A glutamate sits at the end of a helix, holding its negative charge beside a cluster of leucines. It marks the site where a nanobody is modelled against our target, a winged helix-turn-helix domain-containing protein.

Target: MNQNQQILNYMLEGNKITPLEALQKFNCLRLGARIWDLEKEYPALKIKHDLIEVESGKHVAEYSIEDLTLLLRSKTCK

Starting nanobody: QVQLQESGGGLVQPGGSLRLSCAASGSISGYTVMGWYRQAPGKQREQVATIARGGSAQYADSVKGRFTISRDNAKNTVYLQMNSLKPEDTAVYYCNALRLGGNGGLDASWGQGTQVTVSS

This is the structural model for those sequences.
């Protein structure tokens, strides 16, 4: 499974993901680029883009799957 | 790939409750996320609730606080407890199971649907 698929599967499991978690879990240095890749590969995938405050007072991205309906329409055909 | 069969729909008064069941023909432990979707006449299908293999659930805002999704892996069944039902909840309710394979393919199964009608 490539990094895009590892990150997609992690979010499908109901998880939210930050750049630090992507680095720790998947050796992913550029989570934002991988999210852009996923949105391009799956145009019907609704990913929520949040900003959260971390300990240092900085804001970092947090991504999660918002809604699967449009993605699943592409899989209703046999 | 599993086959899904919904049950538990019917006619109910506003403010009433129903419990939907989605029985799978095999193990659901291999499916990353399962969910309930609904489609009213003349409207697009919409997500109602999803539940991940680990138990994390997500709800549409319109049903939050009224509906509860649950998953019983031992019985290969997913439930939707629907409380405080409103006429706008009237729809055909569909169960779905989704997994992502090692080759990157998406594998999804839909049930045939169960009618829920909320009418005074």
């Amino acid at each position: 499974m490539n990094q895009n698929q590892q990150i997609l599967n992690y979010m499908l499991e109901g998880n939210k993901i930050t750049p630090l978690e992507a680095l720790q879990k998947f050796n992913c240095l550029r989570l934002g680029a991988r999210i852009w890749d996923l949105e391009k590969e799956y145009p019907a995938l609704k990913i929520k883009h949040d900003l959260i405050e971390v300990e240092s007072g900085k804001h970092v991205a947090e991504y999660s799957i918002e809604d699967l309906t449009l993605l699943l329409r592409s899989k209703t055909c046999k | 790939q599993v086959q899904l069969q919904e049950s538990g729909g019917g006619l109910v008064q506003p403010g009433g409750s129903l419990r939907l069941s989605c029985a799978a023909s095999g193990s659901i432990s291999g499916y990353t996320v399962m969910g309930w979707y609904r489609q009213a006449p003349g409207k697009q299908r919409e997500q109602v609730a999803t539940i991940a293999r680990g138990g994390s659930a997500q709800y549409a805002d319109s049903v939050k606080g009224r509906f509860t999704i649950s998953r019983d892996n031992a019985k290969n069944t997913v439930y939707l407890q629907m409380n405080s039902l409103k006429p706008e909840d009237t729809a055909v309710y569909y169960c779905n199971a989704l997994r992502l394979g090692g080759n990157g393919g998406l594998d999804a199964s839909w049930g045939q649907g169960t009618q829920v009608t909320v009418s005074s």

Every structure and effect here is a computed prediction, assessed at the interface rather than measured. Numbering runs sequentially along each chain, with no antibody scheme. Each candidate is made from the best design so far, the incumbent, and compared with it. Edited residues always belong to the nanobody, and their partners to the target.

Problem: Arginine 53, in CDR2, forms a salt bridge with the target's Glu13. What happens on changing arginine 53 to glutamate?

Solution: The candidate is far less likely to bind, by the model. No reliable pose emerges, probably because the neighbouring negative charges repel.

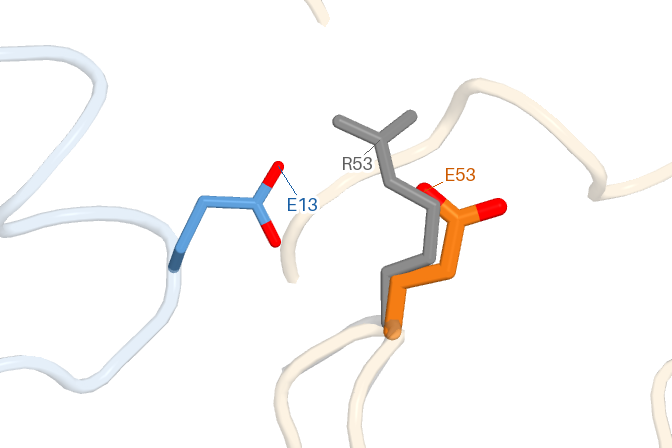
Arginine 53 to glutamate, overlaid on the earlier pose near Glu13, with the old side chain gray, the new one orange and the target blue. These views use one predicted model apiece and draw its polar contacts as dashes; the text follows the consensus of the predictions, so the two can differ.

Problem: What about arginine 53 to asparagine, a neutral residue in place of that salt bridge?

Solution: This candidate is predicted to bind more tightly and becomes the incumbent. Asn53 has no lasting partner. Elsewhere, the nanobody's Gln47 gains a hydrogen bond to the Glu66 backbone and its Leu106 reaches Cys77, while some packing on Thr69 and Leu12 goes. These shifts do not clearly explain the gain.

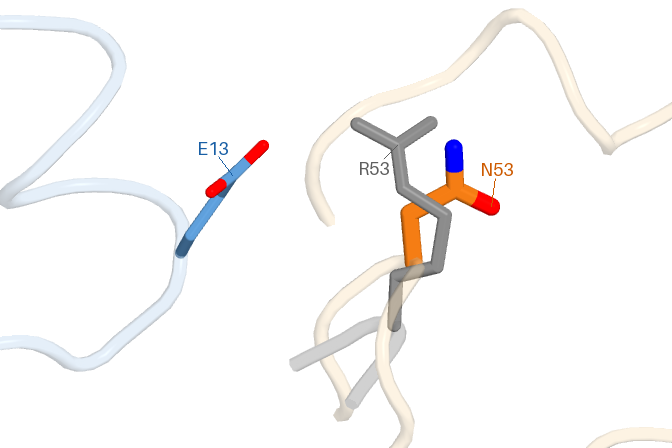
Arginine 53 to asparagine, beside Glu13.

Problem: Alanine 52 in CDR2 rests on Glu13. In CDR3, leucine 100 lies against Gln5, Leu8 and Asn9, while leucine 106 touches Tyr42, Leu71 and Cys77 and makes a backbone hydrogen bond with Lys78. How do alanine 52 to histidine, leucine 100 to tyrosine and leucine 106 to tyrosine fare together?

Solution: A much weaker binder is expected, and the model cannot settle on a pose. The rings may crowd the interface, though no single edit can be blamed.

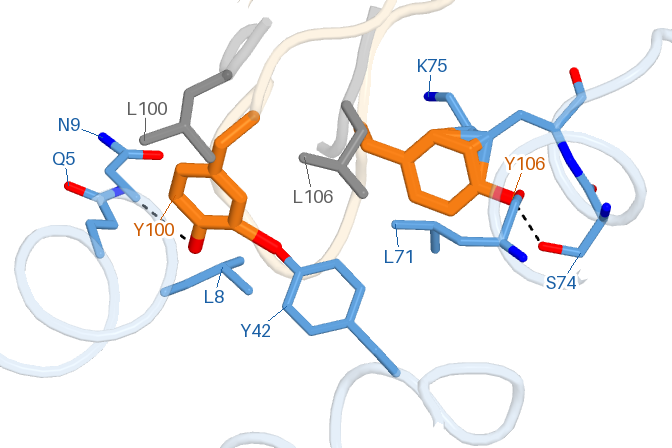
Leucines 100 and 106 to tyrosine, with Gln5, Leu8, Asn9, Tyr42 and Leu71.

Problem: Threonine 32 in CDR1 hydrogen-bonds to Asn9 and touches Leu12 and Glu13. In CDR2, asparagine 53 is unpartnered and glutamine 58 bonds to the Ile65 backbone. What follows from threonine 32 to asparagine, asparagine 53 to arginine and glutamine 58 to lysine?

Solution: The candidate is expected to be a stronger binder, and all three edits pass into the new incumbent. Asn32 hydrogen-bonds to both Asn9 and Glu13 while keeping Leu12, Arg53 restores the salt bridge, and Lys58 rests on Gly14. The backbone of the nanobody's Gly102 also bonds to Gln5. A richer polar network around Glu13 plausibly helps, but the credit belongs to the set.

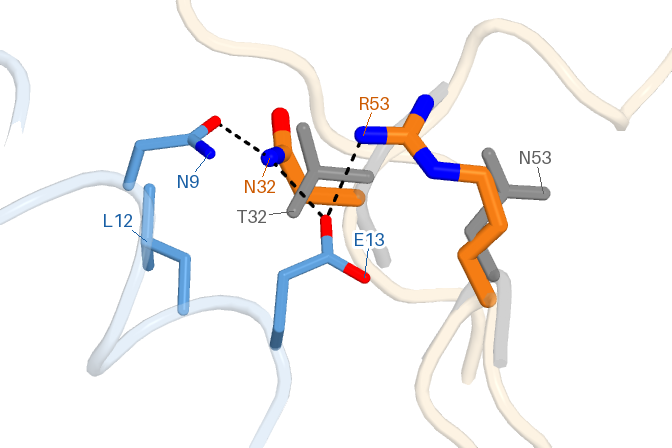
Threonine 32 to asparagine and asparagine 53 to arginine, with Asn9, Leu12 and Glu13.

Problem: Alanine 108 in CDR3 grazes Leu72, Cys77 and Lys78. What does alanine 108 to leucine do?

Solution: Predicted binding is much weaker. Leu108 finds no stable contact, and the nanobody's Asn96 and Leu98 both lose Leu72. The extra bulk may push the loop off that helix.

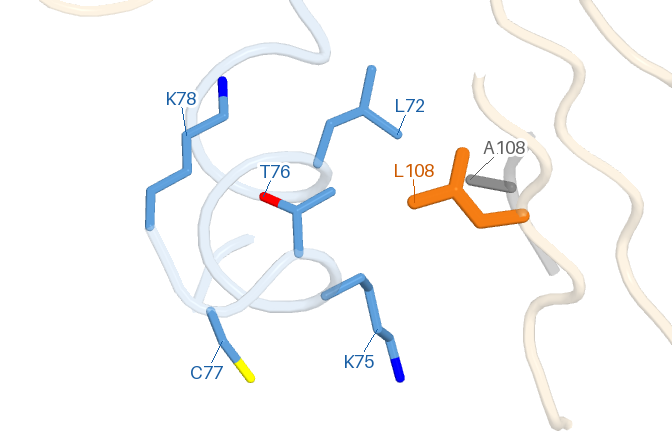
Alanine 108 to leucine, near Leu72, Cys77 and Lys78.

Problem: Glycine 101 in CDR3 has no regular partner. Does glycine 101 to leucine matter?

Solution: Predicted binding hardly moves, so the incumbent stays. Leu101 makes no consistent contact either, which suggests that this position lies clear of the target.

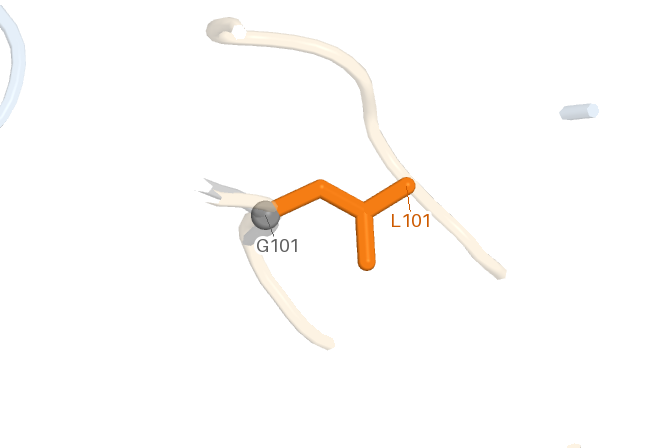
Glycine 101 to leucine, with no target residue near enough to draw.

Problem: Leucine 100 sits against Gln5, Leu8 and Asn9. How does leucine 100 to methionine compare?

Solution: The two are about equally likely to bind, by the model, and leucine stays. Met100 keeps the same partners, as suits a flexible, nonpolar chain of similar size. Contacts elsewhere reshuffle, with CDR3 losing backbone bonds to Gln5 and Tyr42 but gaining packing on Leu8.

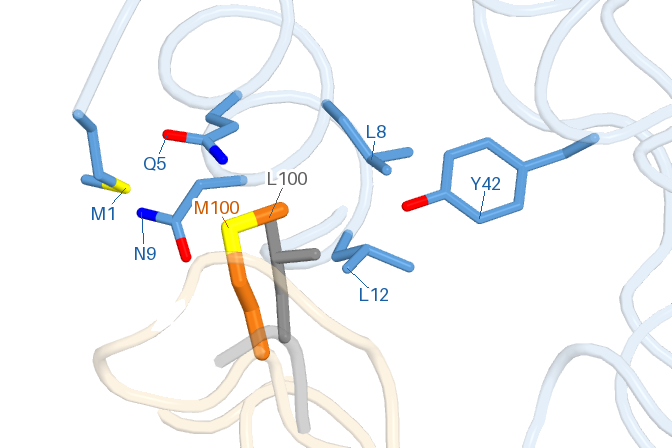
Leucine 100 to methionine, with Gln5, Leu8, Asn9 and Leu12.

Problem: Serine 56 in CDR2 only brushes Glu13 and Gly14. What comes of serine 56 to threonine?

Solution: The candidate is expected to bind about as well, and is not kept. Thr56 settles against Gly14, while the nanobody's Gly102 loses its bond to Gln5. An extra methyl group at this edge seems to matter little.

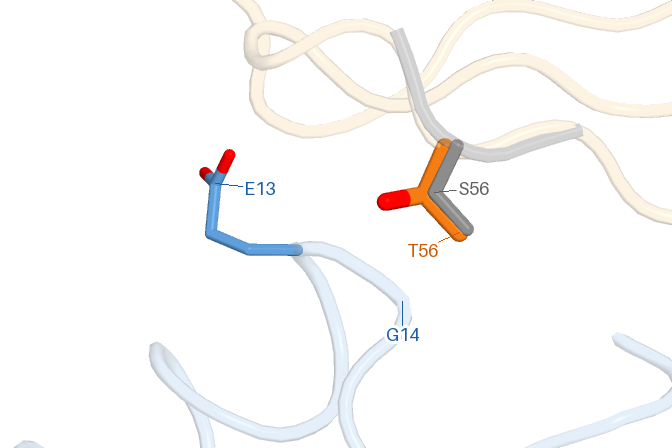
Serine 56 to threonine, beside Glu13 and Gly14.

Problem: Leucine 98 in CDR3 nestles against the target's Leu68 and Leu72. What is the effect of leucine 98 to isoleucine?

Solution: It is predicted to bind more weakly. Ile98 keeps Leu72 but trades Leu68 for Cys77, and the nanobody's Val33 picks up Leu12. The isomers are similarly hydrophobic, so shape probably matters: isoleucine branches closer to the backbone and no longer spans the leucine pair.

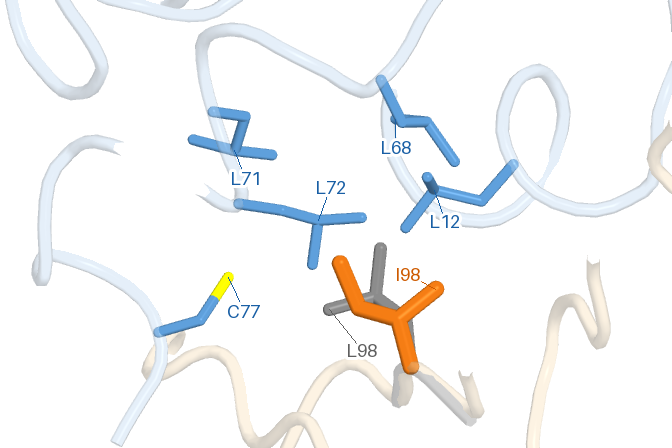
Leucine 98 to isoleucine, among Leu68, Leu71, Leu72 and Cys77.

Problem: Serine 56 skims Glu13 and Gly14, leucine 98 meets Leu68 and Leu72, and asparagine 103 in CDR3 just reaches Gln5. What about serine 56 to leucine, leucine 98 to tyrosine and asparagine 103 to tyrosine?

Solution: By the model, binding becomes far less likely, with no trustworthy pose. A large, polar-tipped ring may fit badly among the leucines, but the other edits could also contribute.

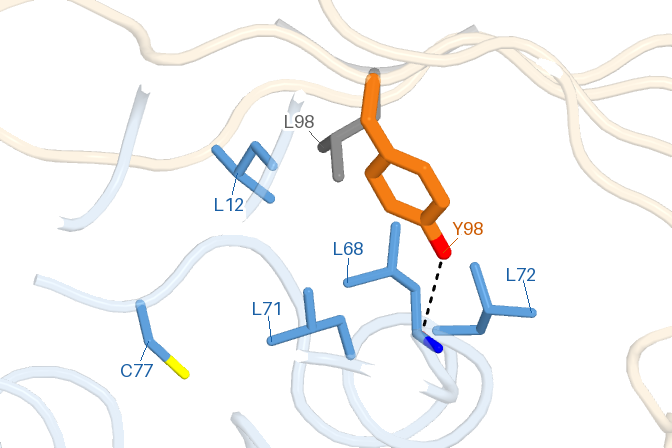
Leucine 98 to tyrosine, among Leu12, Leu68, Leu71 and Leu72.

Problem: Asparagine 32 bonds to Asn9 and Glu13, leucine 106 lies on Tyr42, Leu71 and Cys77, and alanine 108 grazes Leu72 and the target's tail. How does the design respond to asparagine 32 to threonine, leucine 106 to tyrosine and alanine 108 to glutamate?

Solution: Expect a much weaker binder. Thr32 keeps only Leu12, Tyr106 keeps only Leu71, and Glu108 leans on Leu72. The nanobody's Arg53 loses its salt bridge and its Leu98 leaves Leu68. New bonds to Glu41 and the Glu13 backbone apparently cannot make up for the combined losses.

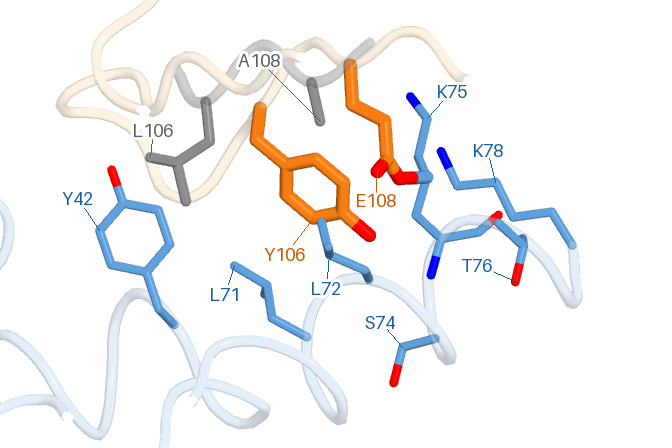
Leucine 106 to tyrosine and alanine 108 to glutamate, with Tyr42, Leu71 and Leu72.

Problem: In CDR3, asparagine 96 touches Leu72, leucine 98 touches Leu68 and Leu72, and asparagine 103 brushes Gln5. Where do asparagine 96 to glycine, leucine 98 to phenylalanine and asparagine 103 to valine lead?

Solution: This combination is far less likely to bind, by the model, which cannot place it with confidence. Removing one side chain from Leu72 while enlarging another may spoil the fit, though the effects cannot be separated.

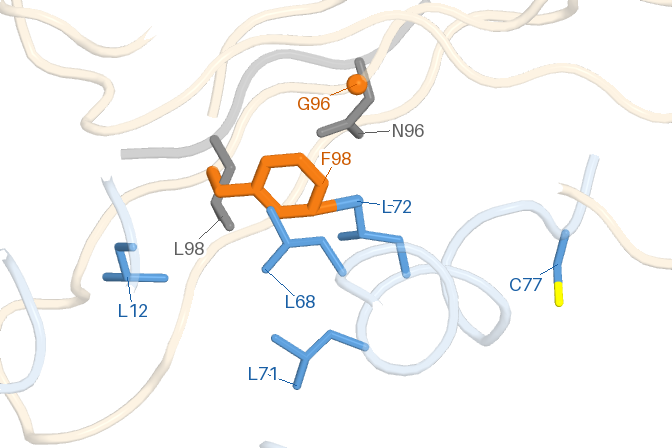
Asparagine 96 to glycine and leucine 98 to phenylalanine, near Leu68 and Leu72.

Problem: Glycine 102 in CDR3 hydrogen-bonds to Gln5 through its backbone. What happens with glycine 102 to arginine?

Solution: Predicted binding is essentially unchanged, and glycine stays. Arg102 makes only glancing contact with Gln5, so the backbone bond appears dispensable.

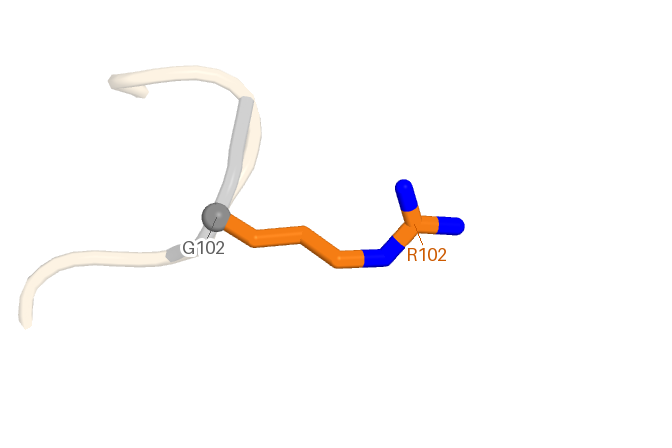
Glycine 102 to arginine, with no target residue in drawing range.

Problem: Asparagine 32 bonds to Asn9 and Glu13 and leans on Leu12. How does asparagine 32 to methionine fare?

Solution: The candidate is predicted to bind far more weakly and has no dependable pose. Methionine is longer than the asparagine or threonine seen here before, and lacks their hydrogen-bonding groups, which probably suits this polar spot poorly.

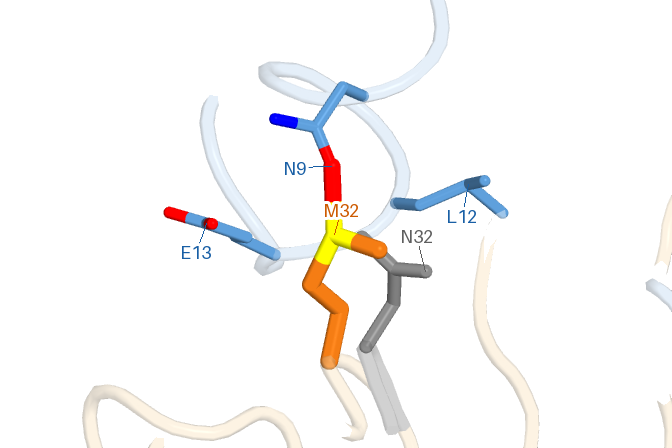
Asparagine 32 to methionine, with Asn9, Leu12 and Glu13.

Problem: Arginine 53 lies along Glu13 and pairs with its charge. What of arginine 53 to tyrosine?

Solution: A far weaker binder is expected. The pose shifts, Tyr53 lands on Met1, and the nanobody's Asn32 loses Glu13 while its Val33 leaves Leu68 for Leu12 and Glu13. Since asparagine does well here earlier without a salt bridge, the bulky ring is a likelier cause than lost charge alone.

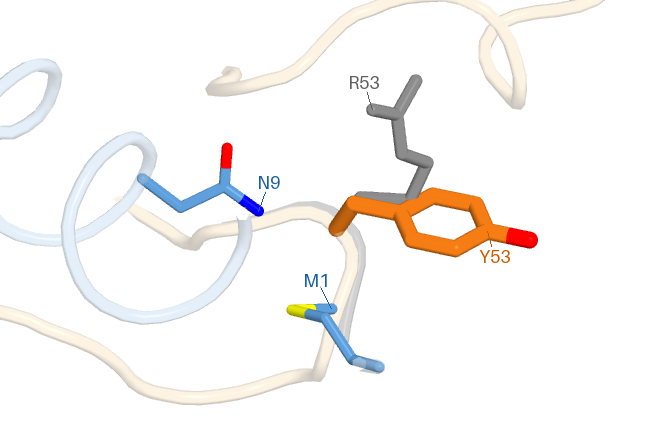
Arginine 53 to tyrosine, near Met1 and Asn9, with the old binder overlaid on the new pose.

Problem: Valine 33 in CDR1 touches Leu68, leucine 100 lies on Gln5, Leu8 and Asn9, and leucine 106 on Tyr42, Leu71 and Cys77. What results from valine 33 to leucine, leucine 100 to phenylalanine and leucine 106 to tyrosine?

Solution: Together they are predicted to bind much more weakly. Leu33 keeps Leu68, Phe100 reaches Leu8, Leu12, Tyr42 and Leu71, and Tyr106 adds hydrogen bonds to Ser74 and the Leu71 backbone. Yet the nanobody's Asn32 loses its bond to Glu13 and its Gln47 loses the one to Thr69. The larger side chains may gain local contacts at the expense of the overall fit.

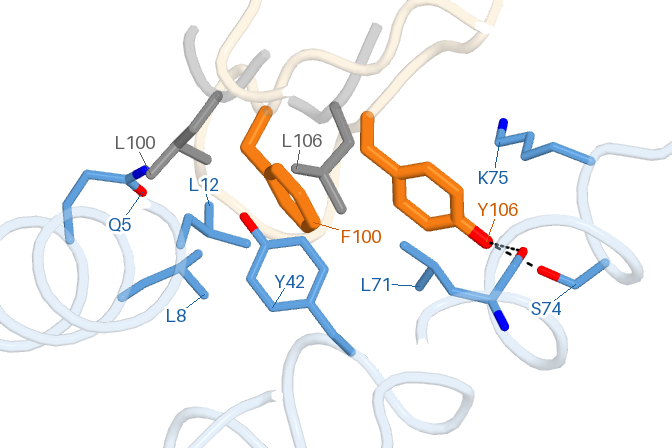
Leucine 100 to phenylalanine and leucine 106 to tyrosine, with Leu8, Leu12, Tyr42, Leu71 and Ser74.

Problem: Lysine 58 rests on Gly14, glycine 101 has no partner, and asparagine 103 skims Gln5. What about lysine 58 to serine, glycine 101 to histidine and asparagine 103 to isoleucine?

Solution: The model makes binding far less likely and offers no firm pose. These modest contacts do not explain so large a drop.

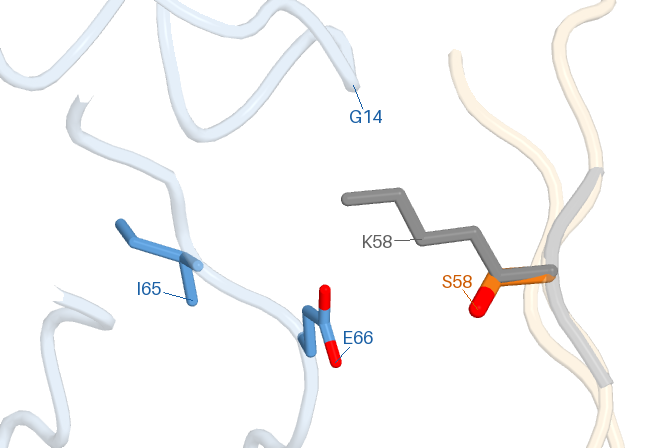
Lysine 58 to serine, overlaid on the earlier pose near Gly14, Ile65 and Glu66.

Problem: Alanine 52 sits against Glu13. What does alanine 52 to leucine bring?

Solution: The candidate is expected to be a much weaker binder, and its placement is uncertain. There is probably room for little more than a methyl group, which would also fit the earlier candidate carrying histidine here.

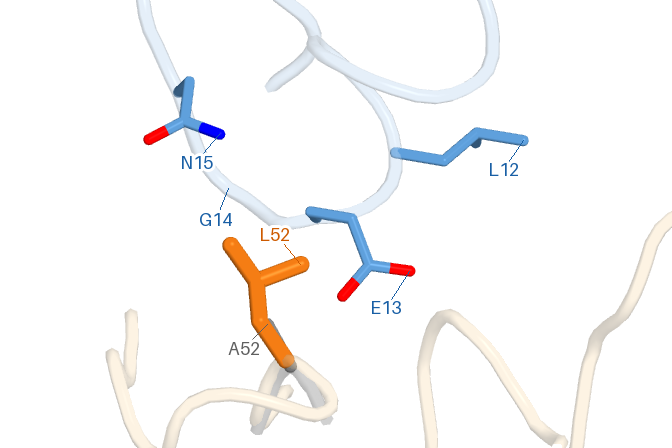
Alanine 52 to leucine, overlaid on the earlier pose beside Leu12, Glu13, Gly14 and Asn15.

Problem: Glycine 104 in CDR3 hydrogen-bonds to Tyr42 through its backbone. How does glycine 104 to arginine turn out?

Solution: Predicted binding weakens sharply. The nanobody shifts, Arg104 merely grazes Ala44, and the bond from its Asn32 to Glu13 and the packing of its Val33 on Leu68 disappear. The loop may need glycine's small size or backbone freedom here.

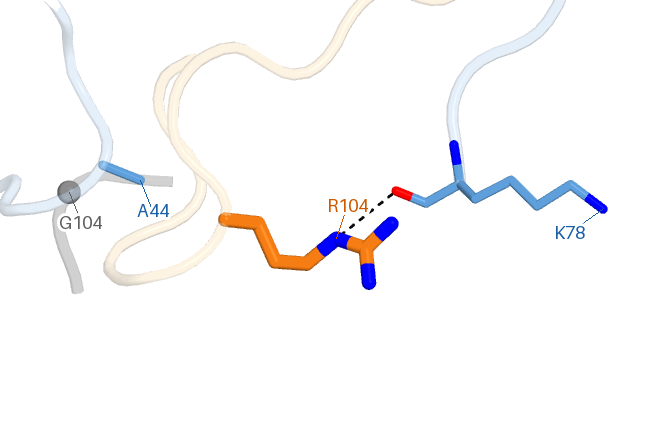
Glycine 104 to arginine, near Ala44 and Lys78, with the old binder overlaid on the new pose.

The best design is the fourth candidate, which differs from the start by threonine 32 to asparagine and glutamine 58 to lysine. It is predicted to bind far more tightly than the starting nanobody, with a confidently modelled interface.

Final nanobody: QVQLQESGGGLVQPGGSLRLSCAASGSISGYNVMGWYRQAPGKQREQVATIARGGSAKYADSVKGRFTISRDNAKNTVYLQMNSLKPEDTAVYYCNALRLGGNGGLDASWGQGTQVTVSS

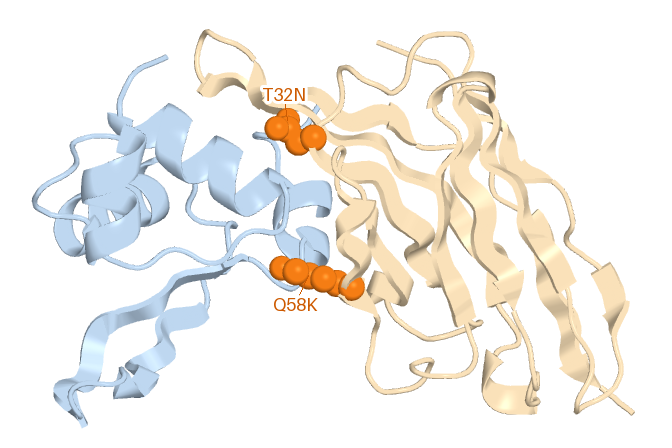
The final complex, with the target pale blue, the nanobody pale orange and the changed side chains as orange spheres.

Around the target's Asn9 and Glu13, the predictions favor a short hydrogen-bonding side chain at nanobody position 32, best seen with asparagine, and a small alanine at 52. Position 53 takes arginine, though asparagine also serves in the starting background. Lys58 belongs to the favored combination but is never tested alone.

On the hydrophobic patch, the predictions favor aliphatic side chains that fit closely: Val33 and Leu98 against Leu68, leucine or methionine at 100 against Leu8, and Leu106 against Tyr42 and Leu71. The nanobody's Tyr37, Asn96, Leu98 and Trp110 surround the target's Leu72, while its framework Gln47 bonds along the target's 66 to 69 stretch.

Positions 56, 101 and 102 tolerate the single edits tried, without predicted gain. The model argues against glutamate or tyrosine at 53, methionine at 32, isoleucine at 98, and added bulk at 52, 104 or 108. Aromatic rings at 98, 100 and 106 also look unpromising, although they appear only alongside other edits.